Designing a small helical binder for a BRCT domain of PAX-interacting protein 1

A tyrosine sits in a surface loop of this BRCT domain from bovine PAX-interacting protein 1, offering its broad aromatic ring to a binder. The site around it combines hydrophobic helical residues with a lysine and some acidic side chains. We follow a 77-residue minibinder against this site, comparing each mutant with its parent, the best design up to that point. Every structure and effect described here is predicted, and none comes from a binding measurement.

The target sequence: VPEEMFKEVKYYAVGDLDPQVIQLLKAGKAKEVSYNALASHIISEDGDNPEVGEAREVFDLPVVKPSWVILSVQCGALLPVNGFSP

The starting binder: SRYERLMRFSERALEIFFEKGYDAAYRFILQQEDAKIREAFLDVLQAVLRMHRKGVSRERIIELHKKIAEAALNEVN

Folding the sequences together gives this model.
Amino acid sequence: VPEEMFKEVKYYAVGDLDPQVIQLLKAGKAKEVSYNALASHIISEDGDNPEVGEAREVFDLPVVKPSWVILSVQCGALLPVNGFSP
Amino acid sequence: SRYERLMRFSERALEIFFEKGYDAAYRFILQQEDAKIREAFLDVLQAVLRMHRKGVSRERIIELHKKIAEAALNEVN
């Protein structure tokens, strides 16, 4: 994992994320936030969760599947969020 | 208390945002000398801007701002 590839990422996790995903985010220096309004990215496998709806409609935040994290690491750079929407 | 003074500062920044816009509120927040507090308030301002651009009403933004600012300040510690 590039040492600081996620340093600009403040994430809010919706639901239970695979520990591998959390480990990758931490290794890339992402910061977890306690309230979705403060996030830069919402990470959720489930697009139907009410927290995802609020993030999209109230806080206007991108919501991405955990695969976004995994594939970005594999590519060595942050991928566009397009195509990872749950 | 210090917490109450910080909350009033954030509320003033929100008032400036609605009265004079984003750039004025941003410059007001820069008056905070503590870098962690300043960063927290800039994060709050970004959330406010996003809600405003999405069309969330001023009344709803004011209501949500209290919770957002509280969360941001708690994360500083």
């Amino acid at each position: 994992v590039p040492e600081e590839m996620f340093k600009e990422v403040k994430y809010y996790a919706v639901g239970d994320l695979d520990p591998q995903v959390i480990q990758l985010l931490k290794a890339g220096k992402a910061k977890e936030v306690s309230y979705n309004a403060l996030a830069s990215h919402i990470i959720s496998e489930d697009g139907d969760n009410p927290e995802v709806g609020e993030a999209r409609e109230v806080f206007d935040l991108p919501v991405v599947k955990p695969s976004w994290v995994i594939l970005s690491v594999q590519c060595g750079a942050l991928l566009p969020v397009n195509g990872f929407s749950p | 208390s210090r917490y109450e003074r910080l909350m009033r500062f954030s509320e003033r920044a929100l008032e400036i945002f609605f009265e004079k816009g984003y750039d004025a509120a941003y410059r007001f927040i820069l008056q905070q000398e503590d870098a962690k507090i300043r960063e927290a308030f800039l994060d709050v301002l970004q959330a406010v801007l996003r809600m405003h651009r999405k069309g969330v009403s001023r009344e709803r933004i004011i209501e949500l701002h209290k919770k957002i600012a509280e969360a941001a300040l708690n994360e500083v510690n």

The binder meets the target mainly through its third and fourth helices. Helix 3 pairs charges with target Lys10 and Asp60 and covers target Val58, Phe59 and Leu61. Helix 4 lies along the tyrosine, target Tyr35, and its neighbours Val33, Ser34, Ala37 and Leu38.

A change is made to the binder: Lys67→Trp. The predicted outcome for binding is a decline. This helix 4 lysine rests against target Tyr35, and tryptophan does the same, while binder Ala47 picks up a contact with target Ala37. The larger side chain finds no new partner, though the contacts do not explain why it does worse. The starting design remains the parent.

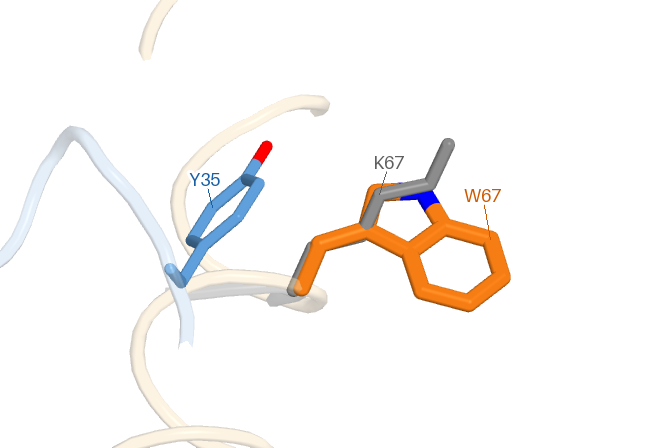
Lys67→Trp beside target Tyr35, with the old side chain in gray, the new one in orange and the target residue in blue. Dashes in these pictures mark polar contacts in a single prediction; the discussion ignores those that don't recur across predictions.

Binding-wise, the Lys66→Ala + Ile68→Thr mutant is predicted to be improved. Both positions are in helix 4. Residue 66 has no lasting target contact in either form, while Thr68 keeps isoleucine's partners, target Tyr35, Ala37 and Leu38. Binder Ala47 again reaches target Ala37. The smaller threonine may let the surfaces settle together, but neither substitution can be credited separately. Both are carried forward.

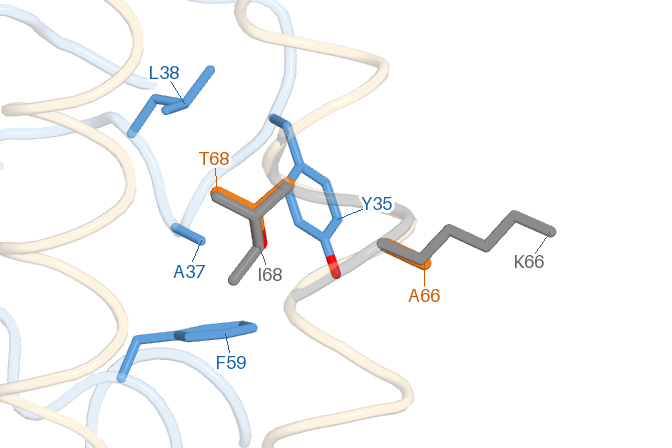
Lys66→Ala + Ile68→Thr, with target Tyr35, Ala37, Leu38 and Phe59.

Phe9→Ile, compared with the parent, is predicted to leave affinity about the same. Neither side chain engages the target from this helix 1 position, which fits the neutral result. The parent keeps its phenylalanine.

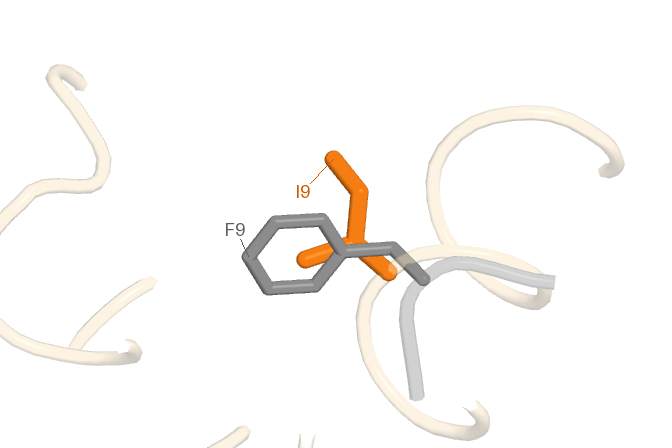
Phe9→Ile, with no target residue near enough to draw.

The binder is modified through Arg50→Tyr, and its predicted affinity falls sharply. In the parent, this helix 3 arginine lies against target Leu61. The mutant cannot be placed reliably on the target, so its contacts are unknown. A rigid, neutral ring may be a poor replacement for a long, flexible side chain with a positive tip. Arginine stays.

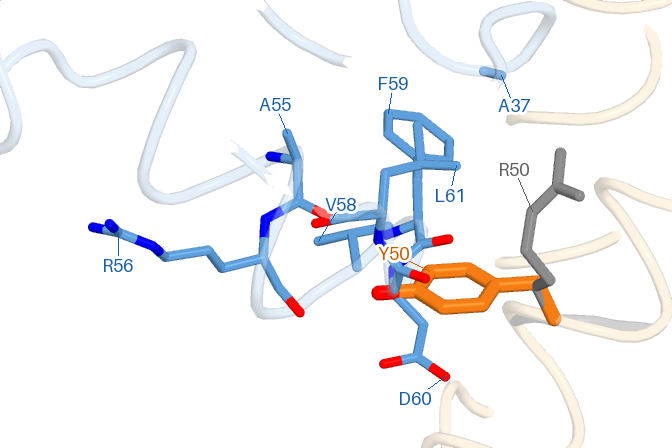
Arg50→Tyr laid onto the earlier design's pose, with target residues including Phe59, Asp60 and Leu61.

The computed outcome of Arg50→Glu + Leu64→Met is a greatly destabilized complex. The parent's Arg50 touches target Leu61, and its Leu64, in helix 4, touches target Phe59. No dependable binding arrangement emerges for the mutant. Reversing a charge near target Asp60 could be costly, but this pair cannot separate that effect from the methionine's. Neither is kept.

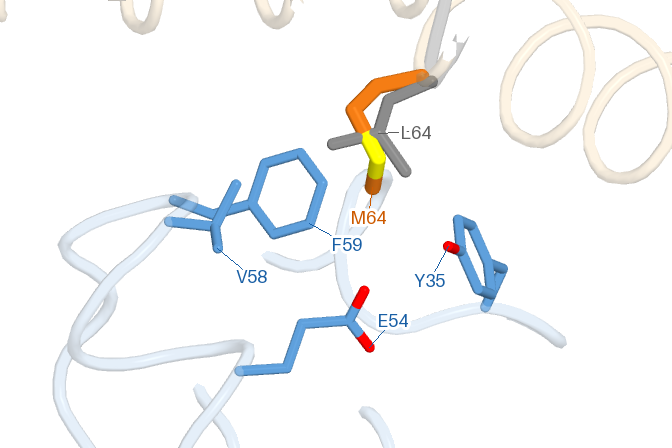
Leu64→Met, with target Tyr35, Glu54, Val58 and Phe59.

The binder receives Glu75→Leu, and the predicted result is a decline in binding. From helix 4, glutamate lies against target Val33 and Ser34 and hydrogen-bonds to both the backbone and side chain of that serine. Leucine retains only the Val33 contact. Its side chain cannot accept hydrogen bonds, which probably accounts for the loss, and the parent stands.

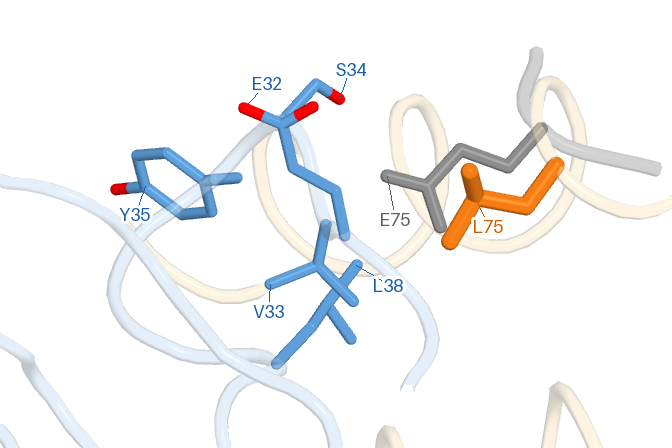
Glu75→Leu, with target residues including Val33, Ser34 and Tyr35.

In modelled binding, the Asp43→Asn + Arg50→Ala mutant is severely impaired. In the parent's helix 3, Asp43 forms a salt bridge with target Lys10 and Arg50 meets target Leu61. Asparagine removes the charge needed for the bridge, and alanine removes most of the arginine side chain. Either or both could be responsible, and the mutant's position on the target is too uncertain to tell us more. The pair is dropped.

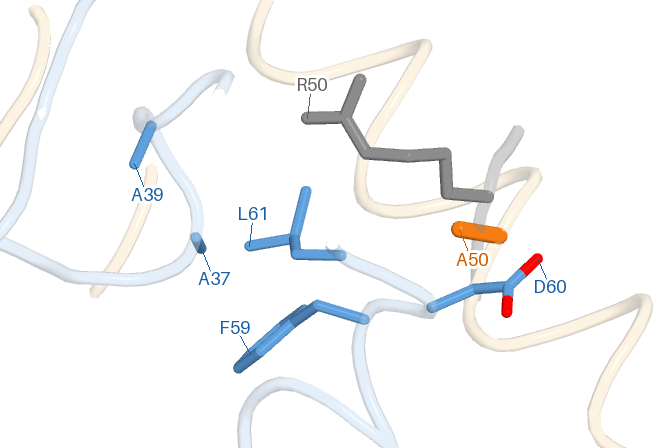
Arg50→Ala, with target Ala37, Ala39, Phe59, Asp60 and Leu61.

Arg60→Gln, set against the parent, is expected to roughly preserve affinity. This helix 4 arginine only grazes target Glu54, and glutamine makes no persistent contact. Opposite charges that meet so marginally seem to contribute little. The parent is unchanged.

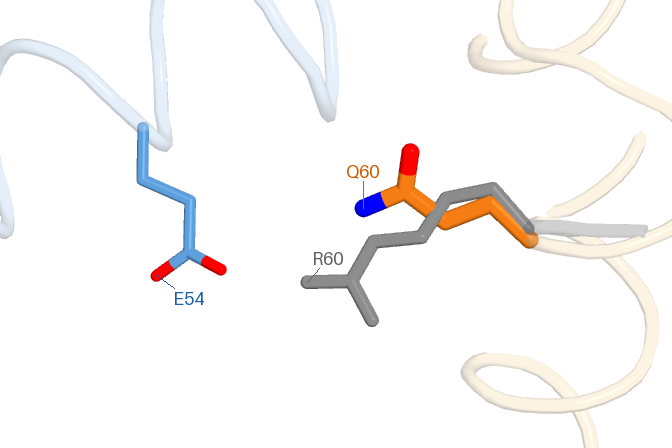
Arg60→Gln, with target Glu54.

With Met51→Val as the modification, the binder's predicted affinity drops steeply. Methionine extends from helix 3 onto target Val58 and Phe59, whereas the mutant has no well-defined placement. Valine is also hydrophobic, but it is shorter, and its branch next to the backbone suits a helix less well. The patch plausibly needs methionine's reach and flexibility, and Met51 stays.

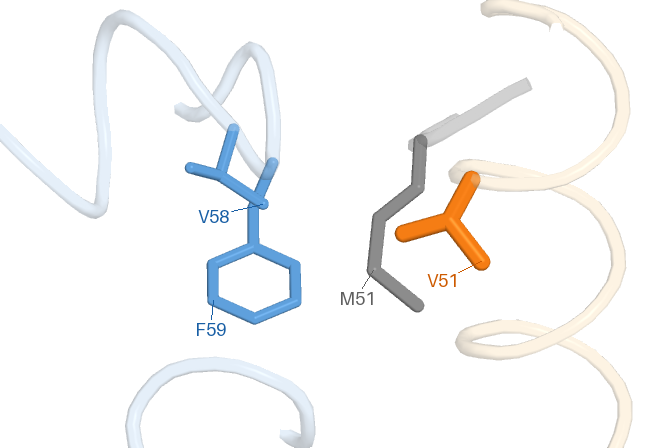
Met51→Val, with target Val58 and Phe59.

The modelled outcome of Ala71→Phe is a more stable complex. Alanine, in helix 4, offers only a methyl group to target Tyr35. Phenylalanine keeps that partner and also reaches target Ser34, so the gain probably comes from a broad ring covering more of the loop. This mutant becomes the parent.

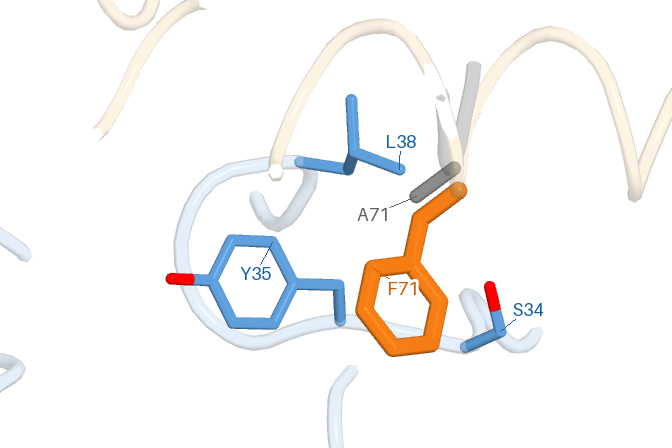
Ala71→Phe, with target Ser34, Tyr35 and Leu38.

A substitution is made in the binder: Glu4→Pro. The predicted outcome for binding is an improvement. Neither residue holds a contact with the target, so the interface does not explain the result. Proline is often tolerated near the beginning of a helix, as here in helix 1, and an effect on the binder's own structure is possible but unproven. Pro4 is carried forward.

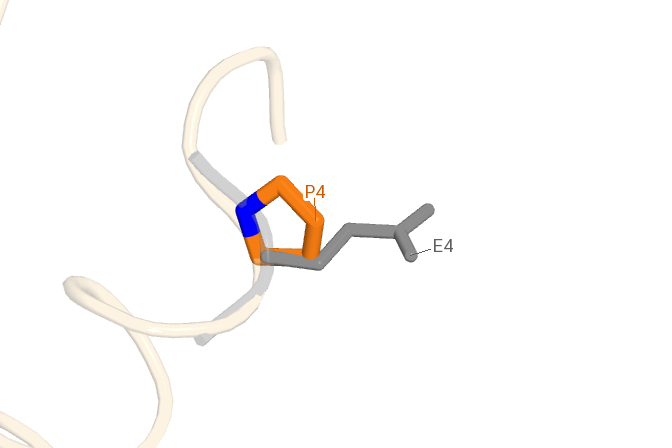
Glu4→Pro, with no target residue close enough to appear.

As for binding, the Arg50→Lys + Val56→Asp mutant is predicted to be heavily impaired. In this parent, Arg50 leans on target Phe59 as well as Leu61, and Val56, in the loop after helix 3, meets target Val58. The mutant yields no trustworthy complex. Lysine keeps the positive charge but lacks arginine's flat guanidinium group, while aspartate brings a charge to a hydrophobic contact. Their effects cannot be separated, and neither is kept.

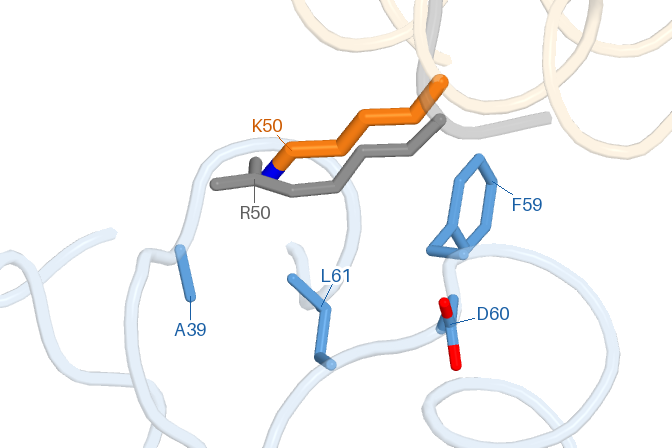
Arg50→Lys, with target Ala39, Phe59, Asp60 and Leu61.

Lys54→Leu, compared with the parent, is predicted to reduce affinity. Near the end of helix 3, the parent's lysine lies against target Glu57 and Asp60 and forms salt bridges with both. Leucine touches target Val58 and Asp60 without any charge pairing, and binder Val56 loses its own contact with Val58. This acidic part of the site appears to prefer a positive partner, and lysine stays.

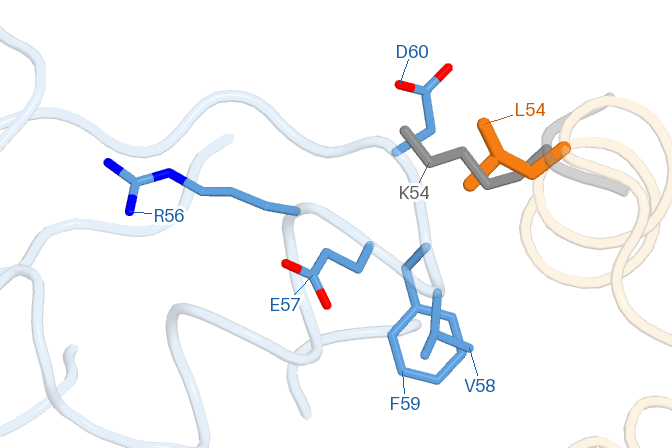
Lys54→Leu, with target residues including Glu57, Val58 and Asp60.

The binder is altered through Val44→Ile + Lys54→Met, and its computed affinity falls. Val44, in helix 3, only brushes target Leu38, and isoleucine finds no regular partner. Methionine still lies against target Glu57 and Asp60, but the salt bridges are gone, as is the contact between binder Val56 and target Val58. Together with the leucine result, this suggests that packing cannot replace the charge at position 54, although Ile44 may contribute too. The pair is set aside.

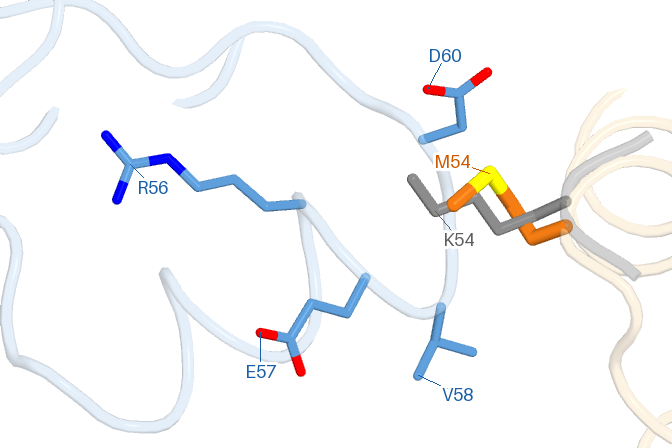
Lys54→Met, with target Arg56, Glu57, Val58 and Asp60.

The predicted effect of Phe71→Ile is to destabilize the complex. Isoleucine keeps the contact with target Tyr35 but no longer reaches Ser34. Elsewhere on helix 4, Thr68 loses target Ala37 and Glu75 loses its packing against target Ser34. Since phenylalanine outperforms both alanine and isoleucine here, its size and flat shape probably matter beyond simple hydrophobicity. Phe71 is retained.

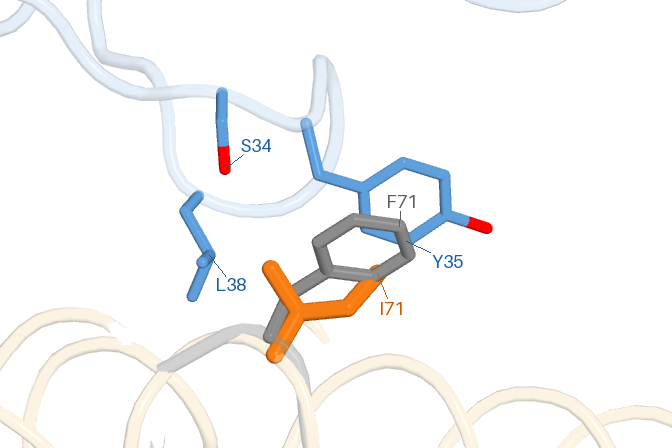
Phe71→Ile, with target Ser34, Tyr35 and Leu38.

The binder takes on Ala47→Ile + Glu75→Asp, and the predicted result is a large decline in binding. In the parent, Ala47 of helix 3 sits against target Ala37, and Glu75 hydrogen-bonds to target Ser34. How the mutant would sit is unresolved. Isoleucine might crowd a close approach, and aspartate, one carbon shorter than glutamate, might fall short of the serine, but neither substitution is tested alone. Both are discarded.

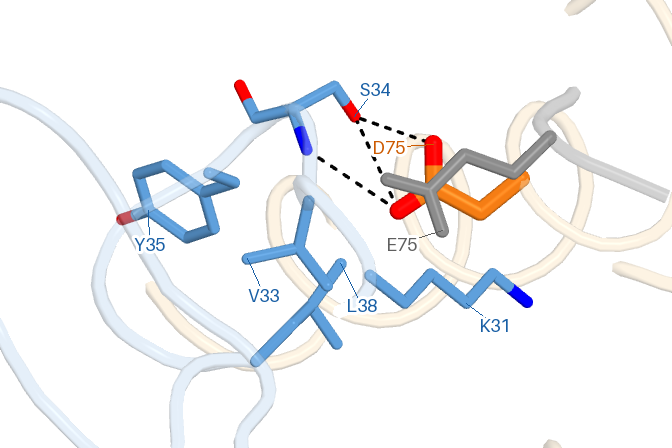
Glu75→Asp, with target Lys31, Val33, Ser34, Tyr35 and Leu38.

Binding-wise, the Arg50→Glu mutant is computed to be strongly impaired. Where arginine rests on target Phe59 and Leu61, glutamate leaves the binder without a credible placement. This substitution is therefore enough for a large predicted loss without the earlier Leu64→Met. As neutral tyrosine also fares badly, losing arginine's shape and positive charge is a likelier common cause than repulsion from target Asp60 alone. The parent stands.

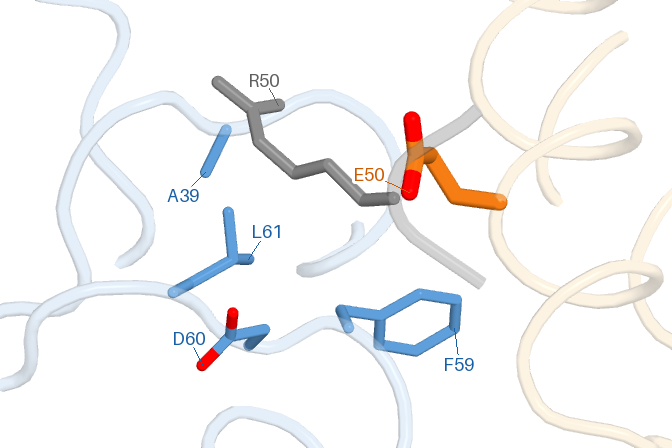
Arg50→Glu, with target Ala39, Phe59, Asp60 and Leu61.

Asp43→Trp, relative to the parent, is expected to reduce affinity. Tryptophan trades aspartate's salt bridge with target Lys10 for packing against Lys10 and Lys31, and binder Glu75 gains a salt bridge to target Lys31. However, binder Glu39 also loses its bridge to Lys10, and binder Thr68 loses contact with target Tyr35 and Leu38. The bulky ring seems to shift the interface at a cost that the new contacts do not repay. Aspartate stays.

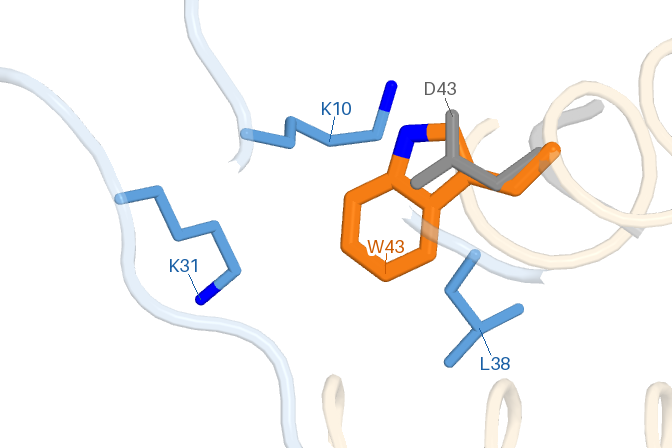
Asp43→Trp, with target Lys10, Lys31 and Leu38.

The best design overall carries Glu4→Pro + Lys66→Ala + Ile68→Thr + Ala71→Phe. It is predicted to bind far better than the starting binder, and its interface is modelled with confidence.

Its sequence: SRYPRLMRFSERALEIFFEKGYDAAYRFILQQEDAKIREAFLDVLQAVLRMHRKGVSRERIIELHAKTAEFALNEVN

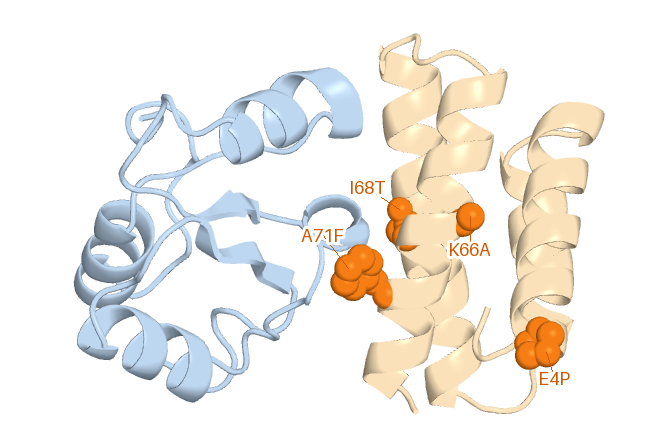
The whole final complex, with the target in pale blue, the binder in pale orange and the side chains that differ from the start as orange spheres.

On binder helix 3, the predictions favor long side chains and matched charges. They prefer arginine at 50 against target Phe59 and Leu61, methionine at 51 over target Val58 and Phe59, and lysine at 54 beside target Glu57 and Asp60. Acidic residues at 39 and 43 pair with target Lys10. Binder Ala47, along with Val56 in the loop and Leu64 in helix 4, supplies further hydrophobic contacts, though these positions are only changed in pairs and their individual needs are less certain.

Along the target's tyrosine loop, the predictions favor phenylalanine at binder position 71, lysine over tryptophan at 67, and a glutamate at 75 that can hydrogen-bond to target Ser34. Threonine fits at 68, with the caveat that its gain comes together with Ala66, and Pro4 helps for reasons the contacts do not reveal. The changes to avoid, on these predictions, are replacing Arg50, shortening Met51 to valine, and trading the salt bridges or hydrogen bonds at binder positions 43, 54 and 75 for hydrophobic bulk.